Editing an antibody against a Campylobacter concisus protein

The target is a colicin immunity domain-containing protein from Campylobacter concisus.

Target sequence: MSYNNFLELMNDFVNNKISADIYQTYFFKLLHDDNEFFDKYYDIMQDLFYDVEEYCSNKQLRNDGEIDEYELKNSTINTLKLIRIQE

Starting antibody Fv, numbered sequentially along each chain: VH: EVQLVQSGAEVKKPGESLKISCKGSGYFFTIFWLGWVRQMPGKGLEWMGDIVIYDSETTYSEKFKVQVTISADKSISTAYLQWSSLKASDTAMYYCARIRHRIQGGITMYMDYWGQGTLVTVSS VL: DIVMTQTPLSLSVTPGQPASISCRSSQSLVNSGGNNLLHWYLQKPGQSPQLLIYKASNRFSGVPDRFSGSGSGTDFTLKISRVEAEDVGVYYCSQTLEYPLTFGQGTKVEIK

Computed backbone of the complex, before any changes:
């Protein structure tokens, strides 16, 4: 499975079609490919990027500022909502 | 791994121009901001200004606003601090630092990774 | 401008003993989201500053758990539960609530 746009990736995560680990992996891959979607919604996607970066699945290795999959999902839901409002 | 690598030490005379650099690697350069901090010999830390790499917007300390220019070249992941005319009082260590800046949930920002510093010596 | 005041300015500690550094701001550092925009840095001899604690109480990646930050509003504390030789250097608090960004004057920690 591969992704070529952020909207598809974010929707699949929110709808429980992929794990948070898979979501994080493909989020960075899409960002590396210089995605125009990210640039269009830069401020909103910047905040989401920090949450994706701060996600840590292992509770024992998780630092003070890191987040779990539920926090990441809530952040992604809010990001989708903000994108809809801006359109 | 996140790295900020600064240009080498400089020895200059008053009135000369200078441009020092800070190259970021190991992270997505345009997502973060970048700040410059001065440390005069034997003194503490002073924020000079910062730049939003994405759109090149700059904010300066009033102390430094007329004296320096902050810029960046996104294509080579590099930020710059430059003087048009150095003074002896510009002798100091200059650090760049990566700034993490968030908007949602209230604006937050902090410097997380720092460059190794560039020593600038200005003497006649 | 927000003034950051550190106490003490110098601290001499026996290895293995605790240390505590105070930072006070001239106004509240709480942003609209309830975050305290107060951060702690360590500058070891001959090195650049390194982030220890961000937003008053969050340890940065790789920072040992003997370092802890606490406080809110205008009064903040950095504690080192057991000082080690590698902890020597100058500690700075910093605020990022509003421009200009400002630092405390620094606290030099050294080993007796």

All structures and binding effects here are computed predictions, not laboratory measurements.

The first step pairs heavy-chain F28T and Q104I. F28 rests against the target's L31, H32 and F49, while Q104 hydrogen-bonds to target D47 and N78 and touches L82. Scored against the target, the variant shows a large predicted loss in affinity. It cannot be placed reliably, so its contacts are unknown. Losing the aromatic ring, the polar amide or both could be responsible.

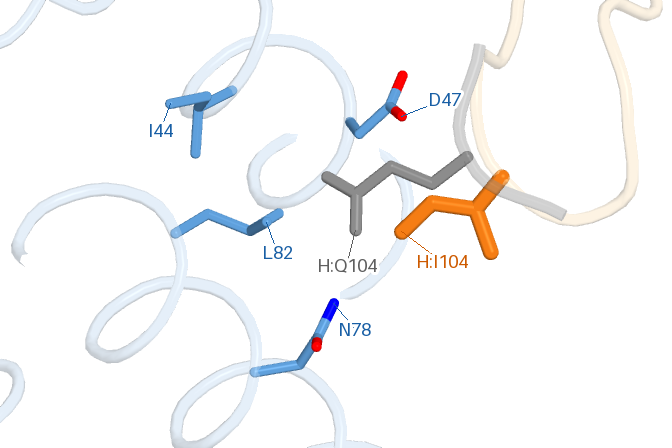
Heavy-chain Q104I, overlaid on the earlier design's pose, with the old side chain gray, the new one orange and target I44, D47, N78 and L82 blue. In every panel, a dashed line is a polar contact in that particular model; some don't hold up in repeat predictions, and the text doesn't count them.

Step two returns to the start for heavy-chain R102H. This CDR-H3 arginine lies against target Y50 and forms salt bridges with D51 and E54. The edit yields a binder predicted to grip less firmly, and is dropped. The modelled complex is uncertain, but histidine, shorter and mostly neutral, is probably a poorer partner for those acids.

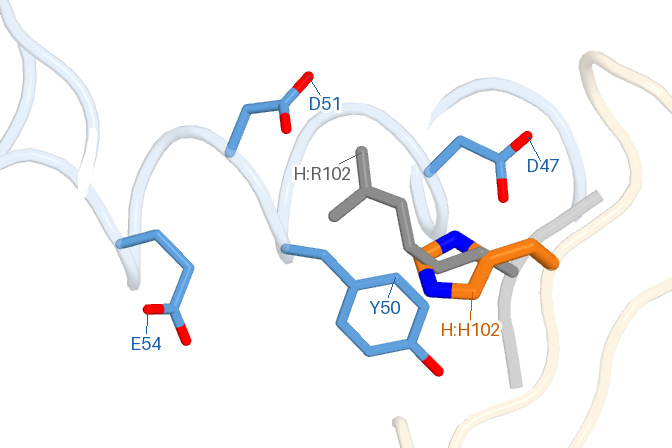
Heavy-chain R102H with target D47, Y50, D51 and E54.

Step three combines heavy-chain H101K and Q104L. H101 makes a backbone hydrogen bond to target Y50, and Q104 meets target D47, N78 and L82. The variant's predicted engagement remains about steady, and neither edit is kept. The backbone bonds survive, and leucine still touches target D47 and L82, suggesting that glutamine's side-chain hydrogen bonds are dispensable.

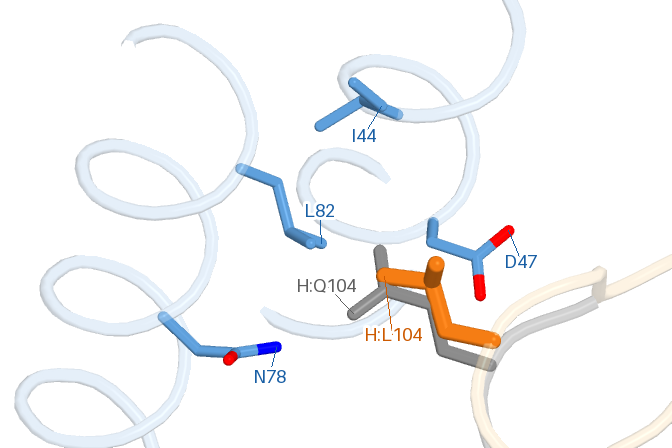
Heavy-chain Q104L with target I44, D47, N78 and L82.

Step four, heavy-chain F32Y, adds a hydroxyl to a CDR-H1 ring that sits against target F49 and Y50. Computed affinity is essentially unchanged, so the start stays in place. Tyrosine keeps the ring contacts and hydrogen-bonds to target E53. Losses elsewhere may offset that bond, among them the salt bridge from heavy-chain R102 to target E54.

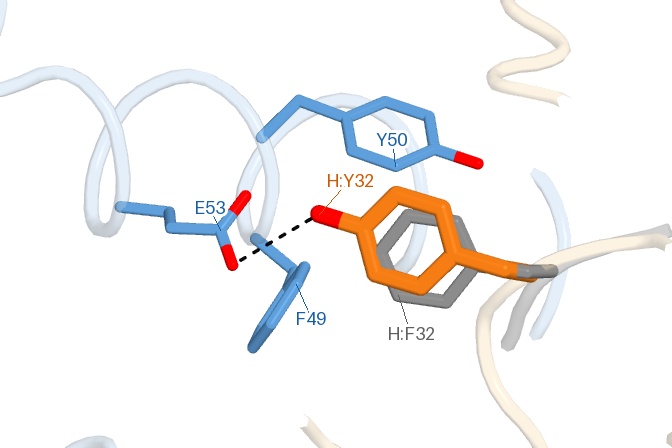
Heavy-chain F32Y with target F49, Y50 and E53.

Step five is heavy-chain H101L, at the histidine whose backbone bonds to target Y50. The resulting binder is expected to hold the target less firmly, and is set aside. No dependable structure emerges to explain why.

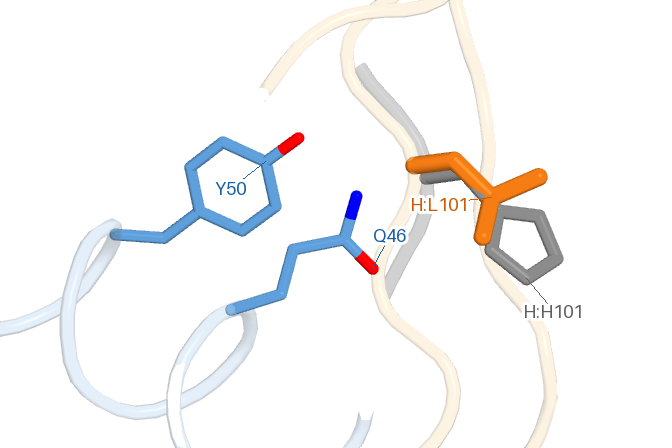
Heavy-chain H101L with target Q46 and Y50.

Step six, heavy-chain R102I, replaces the arginine that touches target Y50 and pairs with D51 and E54. Predicted engagement fades sharply, and arginine stays. The variant's position on the target is unclear, but isoleucine cannot form salt bridges and would presumably leave those acids without a partner.

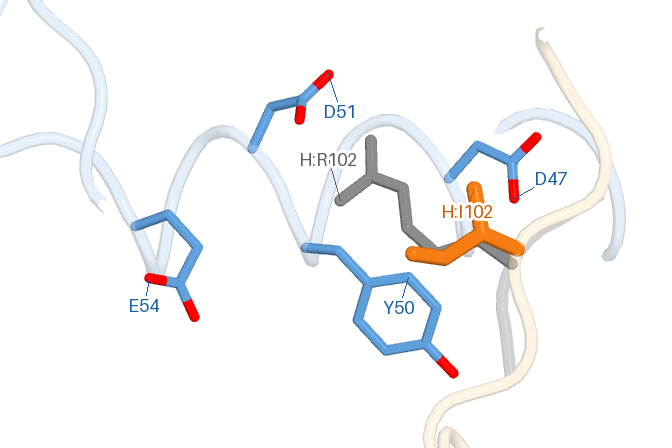
Heavy-chain R102I with target D47, Y50, D51 and E54.

Step seven moves to CDR-H2 with heavy-chain Y54H. The tyrosine leans on target Y42 and hydrogen-bonds to the backbone of target D39. The variant shows a predicted gain in affinity and becomes the best design so far. Histidine keeps the Y42 contact and gives up the bond. That bond seems unnecessary, though the contacts do not explain the gain.

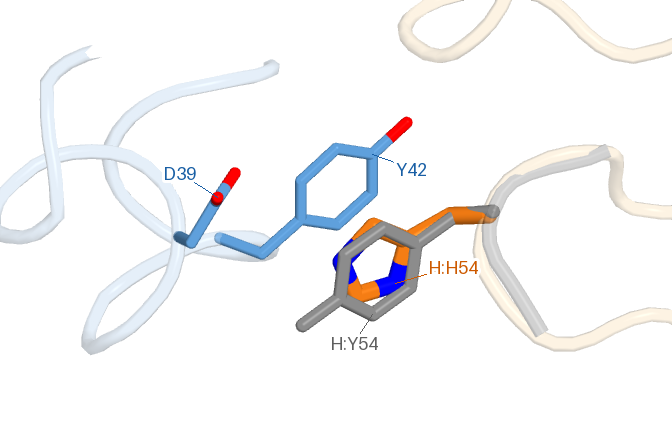
Heavy-chain Y54H with target D39 and Y42.

Step eight applies heavy-chain H54F and R100K to that design. H54 touches target Y42, while R100 in CDR-H3 lies along target Y50 and pairs with E53 and E54. The edits yield a binder predicted to grip more firmly, and both carry forward. Phenylalanine contacts target D39 as well as Y42, and lysine retains target Y50 and the E54 salt bridge. The ring may fit better while the positive charge is preserved, but neither edit can be credited alone.

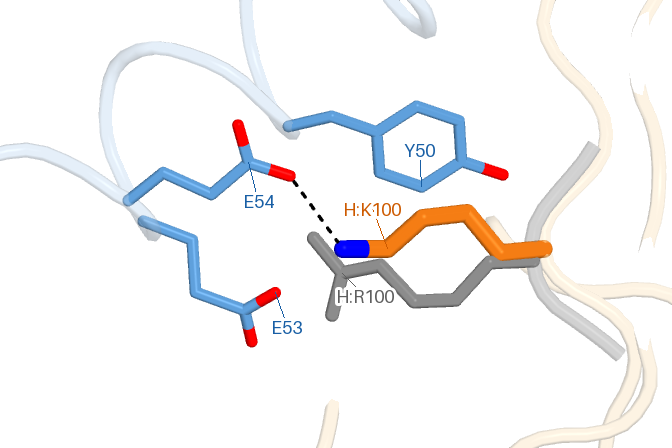
Heavy-chain R100K with target Y50, E53 and E54.

Step nine is heavy-chain H101I. In the best design so far, this histidine only grazes target Q46, D47 and Y50. Modelled engagement falls steeply, and the edit is discarded. Isoleucine makes a backbone hydrogen bond to target Y50, and heavy-chain I31 gains one to target Q46, so the contacts do not account for the loss. Since leucine also fared poorly, this loop position may be ill suited to aliphatic, nonpolar side chains.

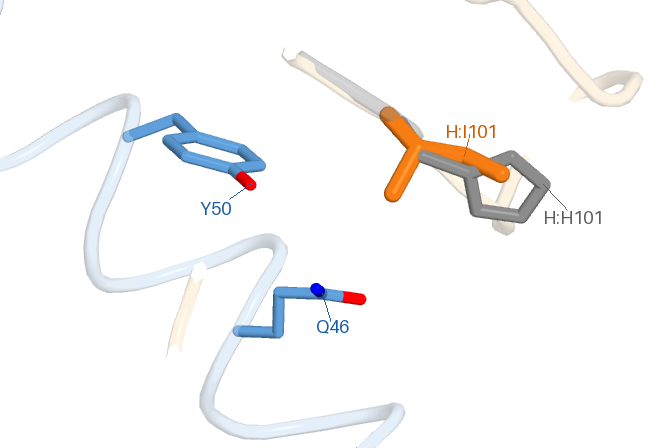
Heavy-chain H101I with target Q46 and Y50.

Step ten combines heavy-chain K100Y and Q104Y. K100 touches target Y50 and pairs with E54, while Q104 sits against target D47 and L82. The result is a large loss in computed affinity, and neither edit stays. Y100 trades the salt bridge for a hydrogen bond, and Y104 additionally reaches target I44. Heavy-chain R102 swaps target E54 for D47, and light-chain R59 loses its salt bridge to target D64. Weaker charge pairing is a plausible cause, though extra bulk at heavy-chain 104 could also matter.

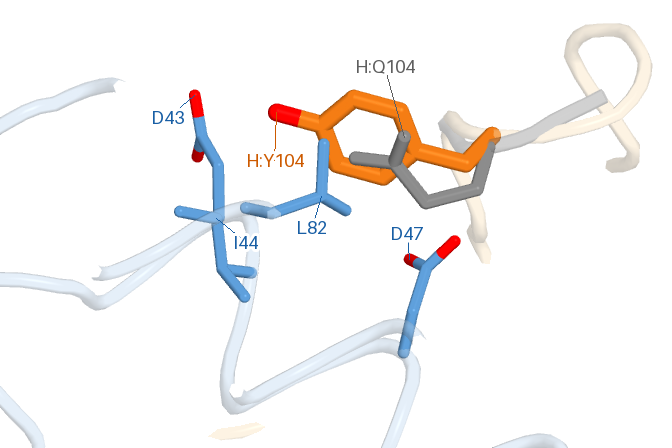
Heavy-chain Q104Y with target D43, I44, D47 and L82.

Step eleven pairs heavy-chain I31V and F32Y. I31 nestles among target L31, F38, F49 and Y50, and F32 shares the last two. Compared with the best design so far, this binder is predicted to grip about as firmly, and is not adopted. Valine loses target L31 but touches Q46, and tyrosine again bonds to target E53. Most of the hydrophobic contact survives, which may explain the tolerance.

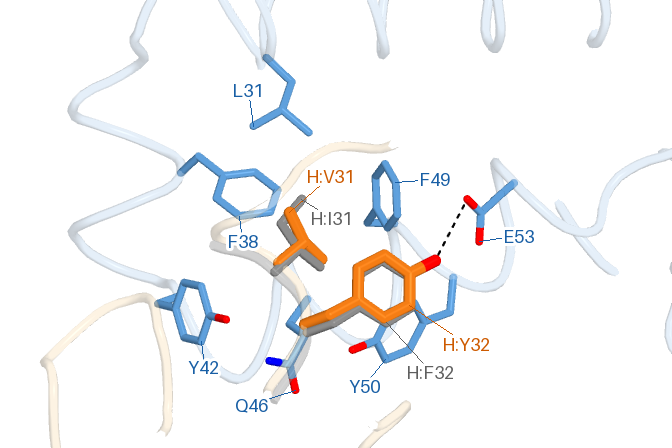
Heavy-chain I31V and F32Y with target L31, F38, Y42, Q46, F49, Y50 and E53.

Step twelve is light-chain N58I, at a CDR-L2 asparagine that just brushes target D64. Predicted engagement intensifies, and the edit is kept. Isoleucine settles against D64, so closer packing on this target loop probably helps, even though the partner residue is charged.

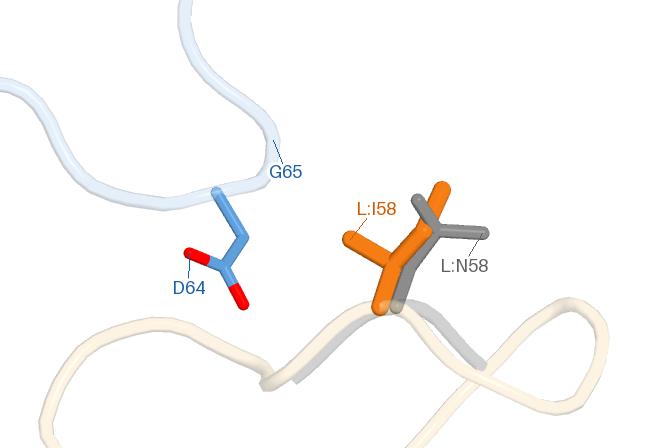
Light-chain N58I with target D64 and G65.

Step thirteen, heavy-chain R102Y, revisits the arginine that meets target Y50, D51 and E54. The variant shows a large predicted drop in affinity and is left behind. Tyrosine touches target D47 and Y50 and hydrogen-bonds to D51, but the arginine's salt bridges vanish. So does one that heavy-chain K100 makes to target E53 in the best design so far. As with histidine and isoleucine, the missing charge is the likely problem.

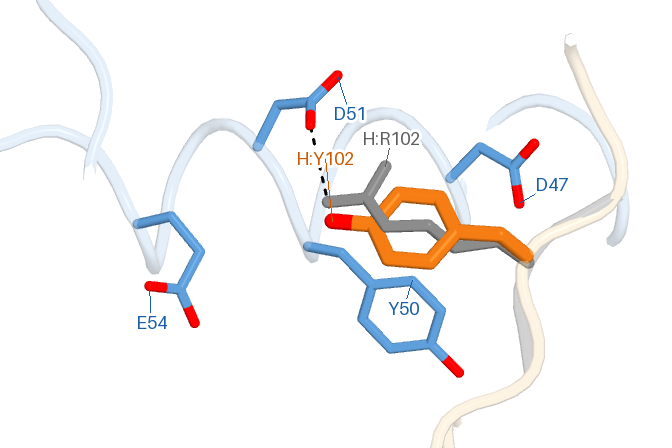
Heavy-chain R102Y with target D47, Y50, D51 and E54.

Step fourteen, heavy-chain F32L, replaces the ring lying against target F49 and Y50. It yields a binder expected to grip less firmly, so phenylalanine stays. Leucine reaches only Y50. Some contacts form nearby, but heavy-chain I31 lets go of target Y50, and heavy-chain T30 loses its backbone bond to target Y42. Given that tyrosine is tolerated, an aromatic ring here probably helps seat CDR-H1.

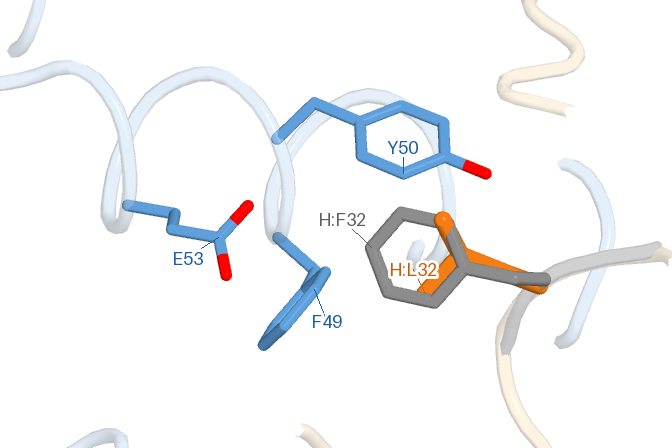
Heavy-chain F32L with target F49, Y50 and E53.

Step fifteen is heavy-chain V52K, at a CDR-H2 valine with no consistent contact to the target. Modelled engagement strengthens, and the edit is kept. Lysine lies against target Y42 and forms a salt bridge with D43, while heavy-chain H101 gains backbone bonds to target Q46 and Y50. The benefit likely comes from a longer, positive side chain reaching an acid that valine cannot.

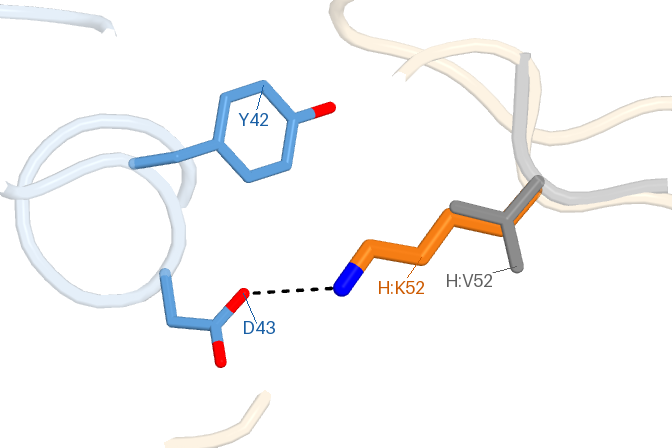
Heavy-chain V52K with target Y42 and D43.

This is the best design overall, with a confidently modelled interface and far better predicted binding than the start. It carries heavy-chain V52K, Y54F and R100K, plus light-chain N58I.

Final sequence: VH: EVQLVQSGAEVKKPGESLKISCKGSGYFFTIFWLGWVRQMPGKGLEWMGDIKIFDSETTYSEKFKVQVTISADKSISTAYLQWSSLKASDTAMYYCARIKHRIQGGITMYMDYWGQGTLVTVSS VL: DIVMTQTPLSLSVTPGQPASISCRSSQSLVNSGGNNLLHWYLQKPGQSPQLLIYKASIRFSGVPDRFSGSGSGTDFTLKISRVEAEDVGVYYCSQTLEYPLTFGQGTKVEIK

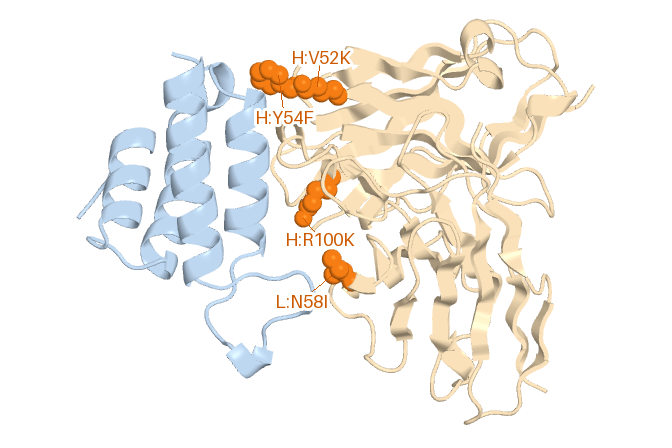
The final complex, with the target pale blue, the binder pale orange and side chains that differ from the start as orange spheres.

The predictions favor a binder that covers the target's aromatic residues and meets the surrounding acids with positive charge. On the heavy chain, that means arginine at 102 for target D51 and E54, lysine or arginine at 100 for target E53 and E54, and lysine at 52 for target D43. Light-chain R59 pairs with target D64, with isoleucine preferred beside it at light-chain 58.

Around target F49 and Y50, the favored heavy chain keeps F28, isoleucine or valine at 31, and an aromatic ring at 32. Heavy-chain 54 appears to need ring contact with target Y42 more than a hydroxyl. Heavy-chain 103 and 104 hold target D47 through their backbones, and 104 accepts leucine, at least alongside lysine at 101.

The predictions disfavor removing the charge at heavy-chain 102, putting leucine or isoleucine at 101, and replacing the ring at 32 with leucine. The heavy-chain pairs F28T with Q104I and K100Y with Q104Y are also best avoided, though their individual effects remain unresolved.